Substitutions in an antibody Fv directed at a winged helix-turn-helix domain

The target was a winged helix-turn-helix domain-containing protein from Nitrosomonadales, and the sequence used may represent one domain of it. The site spanned a helical face bearing both leucines and charged side chains, a neighbouring group of strands, and nearby loops. All structures and binding effects described here were predicted by computation, with no input from experimental measurement.

Target sequence: MEKIKPISQRLRLLELVRLQPFTTLDARRMGIMNPAQRISELCKQGHPIDTIKTWRTDERGHAHYVAMYVWNPQQKRQGELWN

Starting Fv: VH: QVQLVQSGAEVKKPGASVKVSCKASGYTVTGYYSSWVRQAPGQGLEWMGVIYPDGSTTYAQKLQGRVTMTTDTSTSTAYMELRSLRSDDTAVYYCARSFSQFGGVWGQGTTVTVSS VL: DIQMTQSPSSLSASVGDRVTITCRASEDVSYYLSWYQQKPGKAPKLLIYAAKYLATGVPSRFSGSGSGTDFTLTISSLQPEDFATYYCQQDNLRSTFGQGTKLEIK

Folding the sequences together gives this model.
């Protein structure tokens, strides 16, 4: 079984988040088991990704407290004007 | 770029079954969710169900027992079969695919006409 | 199933108007709400996902707001190409669409 390197997972998640929002559950279904760490790395590189923590019901009806990741190119405008 | 191409229009009699296909090309992501939505003439959108990447399904309550959704990952094709057709099943049937449960790319639609 | 009620069912407006369409869910759907635009003979087009985020290529005159049960789609200055039918969709366990809002030229 081939282990996907964090760099490859980061690049894959970057491509995906620019296309559509996704949750922790979606990323794990794609084989990326630590999406929070990969997204944190992308944010440190300056990519404008919002993280929204909220409840999501899975296909079996069980609720999970998950992160939802959303591309937001408008993220920096107000924050950069302060400090 | 992902594109979804659906099978051609169908004319069916009441009591028959229909199976609509939805093939993805320009494939860039494994683990797609495939959803089906229909729209009767002059009416709004009606969600029919979803098939998850692991093959599990969730169907609209009114269609439970009459609908089956499947995928063939080797051909990147999703299928929706609706059985025991009635005249009120006349509609345009859309597939939509996404690597998440939000939005996605939509097929061009497949017209299914059920008439005696 | 979660019922989605759109308001109004139809409206007439002029180019340049500010238009607001609302969607109410019968149960809390958090941020799992999308808005679509549909023109006759075409598949729906995604405008807004996660209640407030613009889909790629959607003009900034479109905006979404809300969470939980009450959601709003706003067009700040209506353009000729915006005359269409608009749908909200909640996407929790079993997804449902609102009944649609037809936006017509006055």
């Amino acid at each position: 079984m081939e282990k996907i390197k964090p760099i490859s997972q980061r690049l894959r998640l970057l491509e995906l988040v620019r296309l559509q929002p996704f949750t922790t559950l979606d990323a794990r279904r794609m084989g990326i088991m630590n999406p929070a760490q990969r997204i944190s790395e992308l944010c440190k590189q300056g990519h404008p990704i919002d993280t929204i923590k909220t409840w999501r019901t899975d296909e079996r009806g069980h609720a999970h407290y998950v992160a939802m990741y959303v591309w937001n190119p408008q993220q920096k405008r107000q924050g950069e004007l302060w400090n | 770029q992902v594109q979804l191409v659906q099978s051609g229009a169908e004319v069916k009699k009441p009591g028959a079954s229909v199976k609509v296909s939805c093939k993805a090309s320009g494939y860039t992501v494994t683990g797609y969710y495939s959803s089906w939505v229909r729209q009767a003439p002059g009416q709004g959108l009606e969600w029919m169900g979803v098939i998850y990447p692991d093959g599990s399904t969730t169907y609209a309550q009114k269609l439970q027992g009459r609908v089956t959704m499947t995928t063939d990952t080797s051909t990147s094709t999703a299928y929706m079969e609706l059985r025991s057709l009635r005249s009120d099943d006349t509609a345009v049937y859309y597939c939509a695919r996404s690597f998440s449960q939000f939005g996605g790319v939509w097929g061009q639609g497949t017209t299914v006409t059920v008439s005696s | 199933d979660i019922q989605m009620t759109q308001s109004p069912s139809s409206l007439s407006a002029s180019v340049g108007d500010r238009v607001t369409i609302t969607c109410r869910a019968s149960e809390d759907v958090s941020y799992y709400l999308s808005w679509y635009q549909q023109k006759p003979g075409k598949a729906p087009k995604l405008l807004i996902y996660a209640a407030k985020y613009l889909a790629t290529g959607v003009p900034s005159r479109f905006s979404g707001s809300g969470s939980g049960t009450d959601f709003t789609l706003t067009i700040s200055s209506l353009q000729p190409e915006d005359f269409a039918t608009y749908y909200c969709q909640q996407d929790n366990l079993r997804s449902t669409f609102g009944q649609g809002t037809k936006l017509e030229i006055k």

Residues are numbered sequentially along each chain, rather than by an antibody convention. The prefixes H: and L: mark the heavy and light chains, and unprefixed residues belong to the target. In the starting model, the heavy chain covered Leu16, Leu19, Gln20, Asp26 and Arg29, while the light chain lay across Ile52, Thr54, Arg56, Thr57 and Met68. Each trial was compared with the parent sequence, meaning the best design up to that point.

The first trial, H:T30I/L:Y32F, ranked about level with the parent sequence and was not retained. H:Thr30 in CDR-H1 had only grazed Arg12 and Met30, and isoleucine merely brushed Arg12. In CDR-L1, phenylalanine preserved the packing of L:Tyr32 against Thr54 and Arg56.

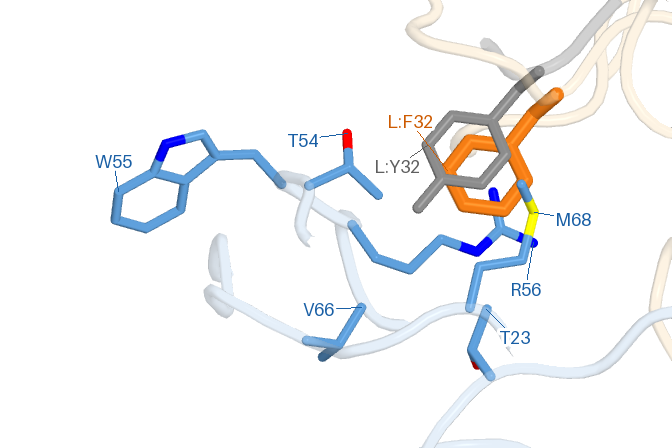
L:Y32F near Thr54 and Arg56, with the old side chain in gray, the new one in orange and target residues in blue. Dashes in these pictures mark polar contacts in a single prediction; the text follows the consensus of the predictions, so the two can differ.

Alone, L:Y32F again left the ranking essentially unchanged, and the parent sequence stood. The ring still lay against Thr54 and Arg56 and also reached Thr23. Because phenylalanine is tyrosine without its hydroxyl, the ring appeared to be the useful part in this setting.

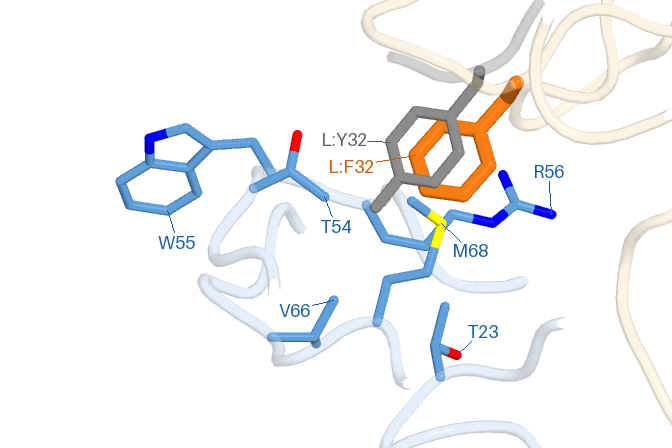
L:Y32F beside Thr23, Thr54 and Arg56.

H:Q101Y/L:Y31W was predicted to destabilize the complex and was discarded. In CDR-H3, tyrosine packed against Arg56 and Met68 but lacked the hydrogen bond from H:Gln101 to Arg56. In CDR-L1, tryptophan gave up the packing of L:Tyr31 on Ile52 and scarcely reached Thr54. H:Pro53 also left Arg29, and H:Phe102 left Met68. The larger side chains may have fitted poorly, although neither was tested separately.

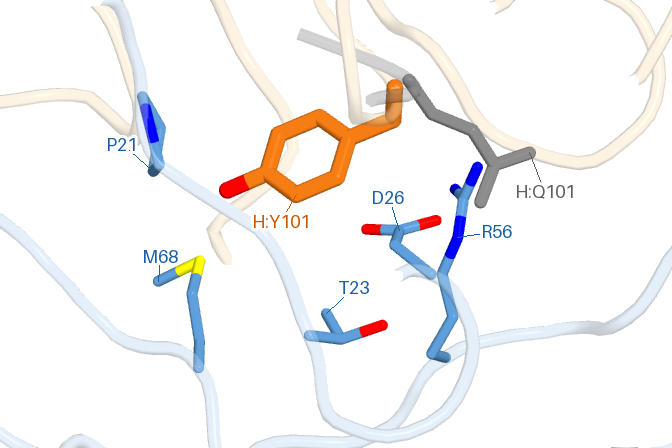
H:Q101Y with Arg56 and Met68.

H:Y33Q/L:Y49F also ranked lower and was rejected. H:Tyr33 in CDR-H1 had both packed against and hydrogen-bonded to Asp26 and Arg29, whereas glutamine made only marginal contact with Asp26. At light-chain framework position 49, phenylalanine kept the packing on Pro21 and added Val70. The loss at Asp26 and Arg29 was a plausible cause in this parent, but the paired substitutions left that uncertain.

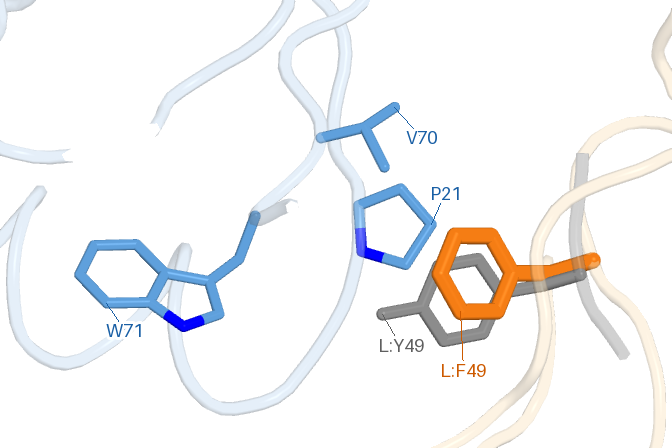
L:Y49F near Pro21, Val70 and Trp71.

H:F102G made no appreciable difference to the ranking and was not kept. This CDR-H3 phenylalanine had packed on Pro21 and Met68, with a backbone hydrogen bond to Gln20, which glycine only skimmed. Meanwhile CDR-H2 gained contacts: H:Asp54 formed a salt bridge and H:Ser56 a hydrogen bond with Arg29, and H:Pro53 met Met30. These gains may have offset the missing ring.

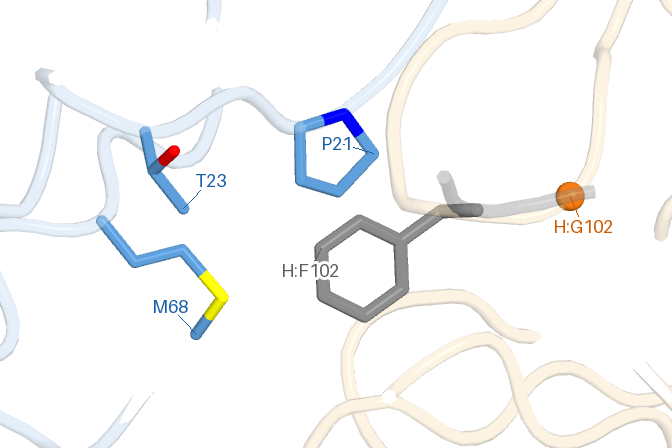
H:F102G near Pro21 and Met68.

With H:Q101L, predicted stability stayed about the same, as did the parent sequence. Leucine packed against Arg56 but could not reproduce the hydrogen bond made by glutamine. That bond therefore seemed dispensable, and its loss alone was unlikely to explain the earlier result with tyrosine.

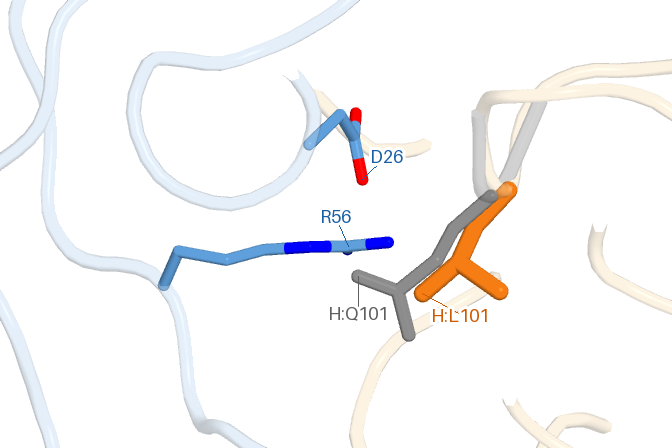
H:Q101L beside Asp26 and Arg56.

H:S98G/H:F99T/H:Q101G/L:L93F ranked higher and became the parent sequence. Three CDR-H3 side chains became smaller. H:Gly98 lost the serine's hydrogen bond to Gln20, H:Thr99 exchanged packing on Leu16, Leu19 and Gln20 for a backbone hydrogen bond to Gln20, and H:Gly101 had no consistent target contact. In CDR-L3, L:Phe93 extended the leucine's packing on Thr57 and Glu59 to Gly61. Elsewhere, H:Tyr32 met Leu16, L:Tyr49 hydrogen-bonded to the Trp71 backbone, and the L:Asn92 backbone bonded to Arg56. A less bulky CDR-H3 may have let neighbouring loops settle more closely, but no single substitution could be credited.

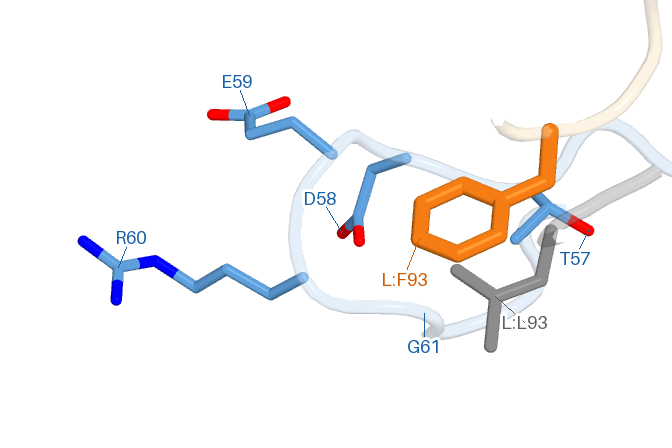
L:L93F against Thr57, Glu59 and Gly61.

H:F102P/H:G103R was predicted to stabilize the complex further, and both CDR-H3 substitutions were carried forward. Where phenylalanine had packed on Gln20 and Pro21, proline lay against Arg18 and Trp71. H:Gly103 had hardly reached Leu19, but arginine packed on Arg18 and Leu19 and made a backbone-to-backbone hydrogen bond with Arg18. In CDR-H2, H:Tyr52 gained packing and a hydrogen bond with Asp26. Proline restricts a loop's backbone, and arginine has a long aliphatic stem suited to packing; together these features may have outweighed the proximity of two positive charges at H:Arg103 and Arg18.

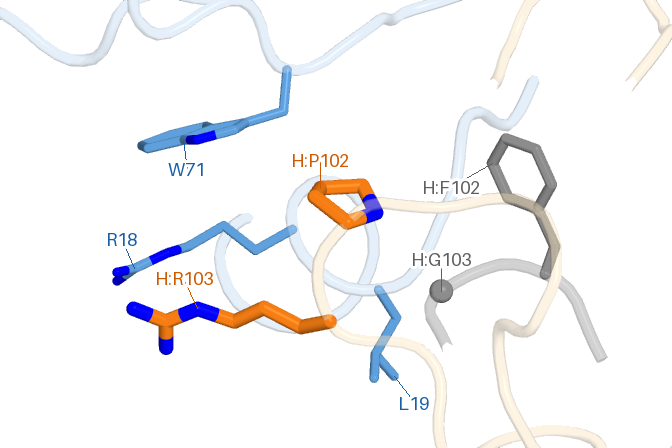
H:F102P/H:G103R near Arg18, Leu19 and Trp71, with the old binder laid onto the new pose.

H:Y52D/H:R103Y ranked far lower and was dropped. Aspartate formed a salt bridge with Arg29, but it surrendered the packing of H:Tyr52 on Asp26 and Arg29 and the hydrogen bond to Asp26. H:Tyr103 made no lasting contact, so the interactions with Arg18 and Leu19 disappeared, and H:Ser56 also lost its bond to Arg29. A new charge pair apparently could not compensate for losses in two loops.

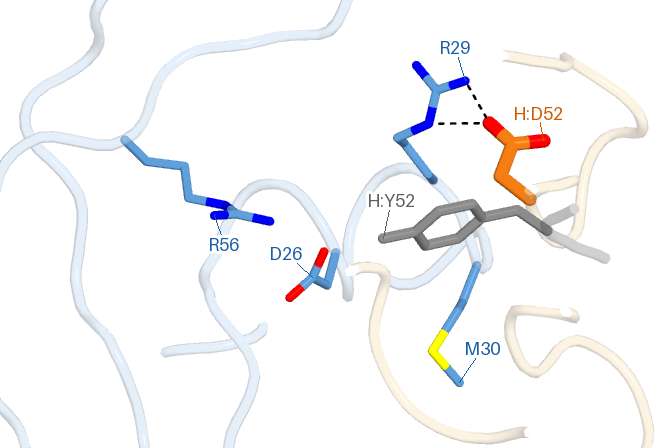
H:Y52D near Asp26 and Arg29.

A large destabilization was also predicted for H:Y52V/H:G101E, which was set aside. Valine retained only a glancing contact with Arg29. H:Gly101 had by now acquired a backbone hydrogen bond to the Leu19 backbone, whereas glutamate held no steady contact. The binding pose shifted, and CDR-H1 lost contacts with Glu15 and Met30. Both this trial and the preceding one removed H:Tyr52, which suggested that it mattered, though each included a second substitution that could have been responsible.

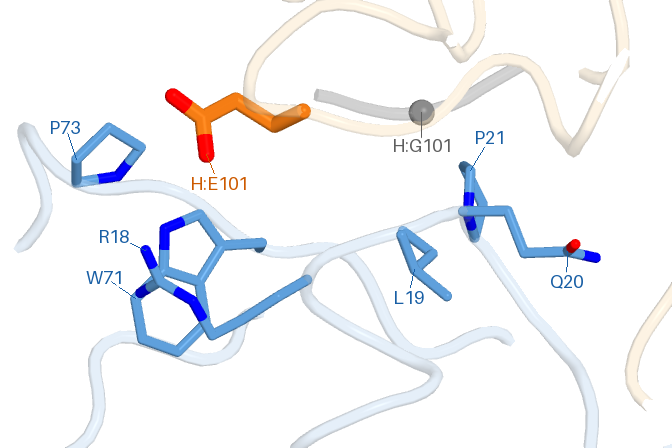
H:G101E near Arg18, Leu19 and Gln20.

H:S100K/L:F93Y was roughly neutral in the ranking and was not adopted. Lysine packed on Gln20 in CDR-H3's contact region, as serine had, without finding a charged partner. L:Tyr93 kept the contacts with Thr57, Glu59 and Gly61 and added Asp58. Either aromatic ring seemed able to cover this stretch of the target.

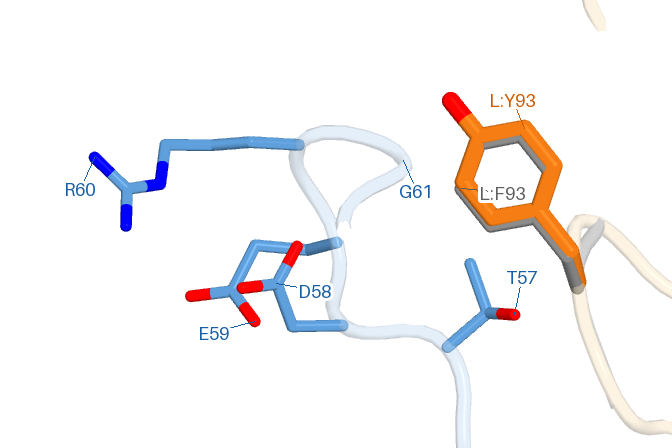
L:F93Y alongside Thr57, Asp58, Glu59 and Gly61.

Tried on the current parent sequence, L:Y32F ranked higher and was kept. Phenylalanine maintained the packing on Thr23, Thr54, Arg56 and Met68 but lost the tyrosine's hydrogen bond to the Trp55 backbone, while L:Tyr31 gained packing on Thr54. These contacts did not clearly explain the improvement. The same substitution had been neutral in the starting design, so its value appeared to depend on the surrounding interface.

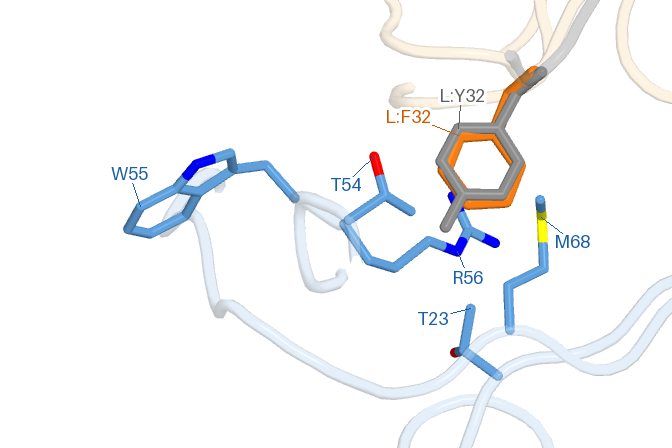
L:Y32F among Thr23, Thr54, Trp55, Arg56 and Met68.

H:G31D/H:Y33P was predicted to stabilize the complex and passed into the parent sequence. H:Gly31 had made only faint contacts with Arg12, Leu16 and Met30, whereas aspartate packed against Arg12 and formed a salt bridge with it. Proline kept the packing of H:Tyr33 on Met30 but gave up its packing and hydrogen bond with Gln20. In CDR-H3, H:Arg97 gained a salt bridge with Glu15 and packing on Leu19. Charge complementarity along the helix was a likely contributor, although the substitutions were not separated. H:Tyr33 had already left Asp26 and Arg29, which may explain why it could be replaced at this stage.

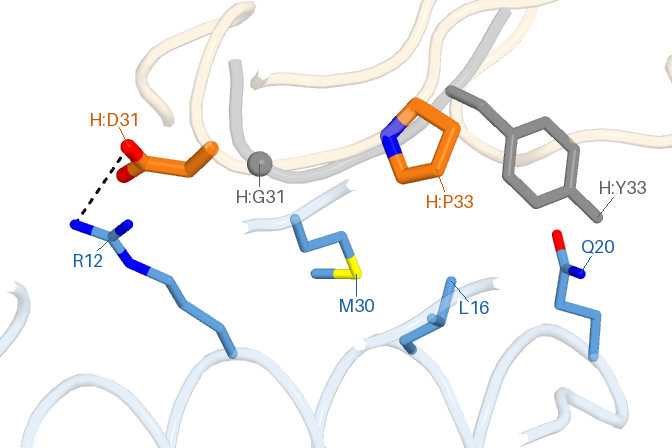
H:G31D/H:Y33P near Arg12, Gln20 and Met30.

L:Y53L neither raised nor lowered the ranking appreciably, so the tyrosine stayed. This CDR-L2 residue had hydrogen-bonded to Asp50 and packed on Val70 and Asn72. Leucine kept only Asn72 among these partners but reached Trp82, as did L:Tyr31 and L:Ala50. New contacts near the target's C terminus may have balanced those lost.

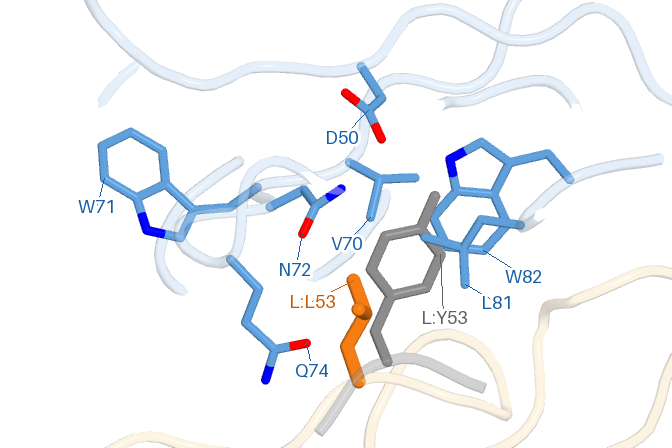
L:Y53L near Asp50, Val70, Asn72 and Trp82.

H:Y32N ranked much like the parent sequence and was not taken up. The CDR-H1 tyrosine had packed against Arg12 and Glu15, while asparagine instead hydrogen-bonded to the Arg12 backbone. H:Arg97 gained packing on Glu15, but H:Asp31 came close to that same negative charge. The gains and losses seemed to cancel.

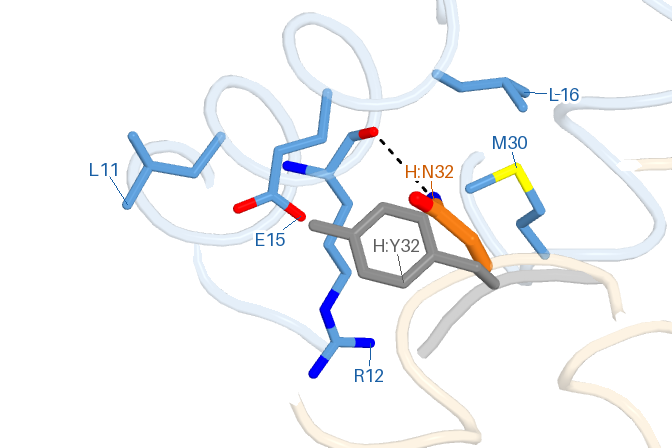
H:Y32N beside Arg12 and Glu15.

The best design overall carried H:G31D/H:Y33P/H:S98G/H:F99T/H:Q101G/H:F102P/H:G103R and L:Y32F/L:L93F. It ranked far higher than the starting Fv, and its interface was predicted with confidence.

Final Fv: VH: QVQLVQSGAEVKKPGASVKVSCKASGYTVTDYPSSWVRQAPGQGLEWMGVIYPDGSTTYAQKLQGRVTMTTDTSTSTAYMELRSLRSDDTAVYYCARGTSGPRGVWGQGTTVTVSS VL: DIQMTQSPSSLSASVGDRVTITCRASEDVSYFLSWYQQKPGKAPKLLIYAAKYLATGVPSRFSGSGSGTDFTLTISSLQPEDFATYYCQQDNFRSTFGQGTKLEIK

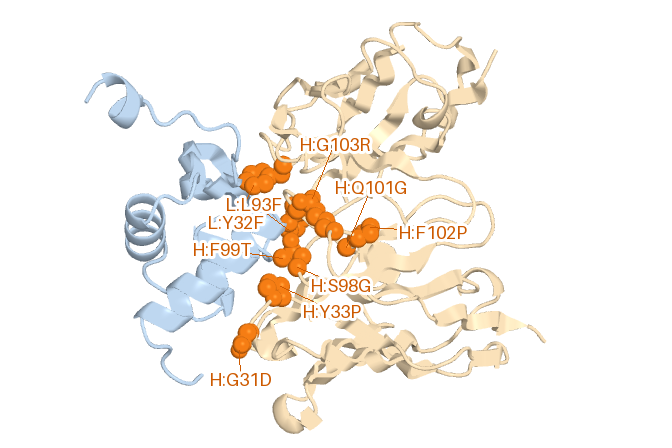
The final complex, with the target in pale blue, the binder in pale orange and side chains that differ from the start as orange spheres.

On the helical face, the predictions favored complementary charges, with H:Asp31 opposite Arg12 and H:Arg97 opposite Glu15. They also favored keeping H:Tyr52, whose ring and hydroxyl engaged Asp26 while the ring packed on Arg29, with polar CDR-H2 residues hydrogen-bonding to that arginine. H:Pro33 and H:Pro53 covered Met30. The preferred CDR-H3 was compact from positions 98 to 102, with H:Thr99 bonding to Gln20, followed by the long H:Arg103 against Leu19 and Gln20.

Across the strands, the predictions favored aromatic packing: L:Tyr31 on Ile52 and Met68, L:Phe32 on Thr54, Arg56 and Met68, L:Tyr49 on Val70 and Trp71, and phenylalanine or tyrosine at L:93 over Thr57 to Gly61. L:Asp91 and L:Asn92 added backbone hydrogen bonds to Arg56. The combinations to avoid were those with a short side chain at H:52, tyrosine or glutamate at H:101, tyrosine at H:103, tryptophan at L:31, or H:Gln33 with L:Phe49. Each was tested only in a pair, so these cautions apply most firmly to the pairs themselves.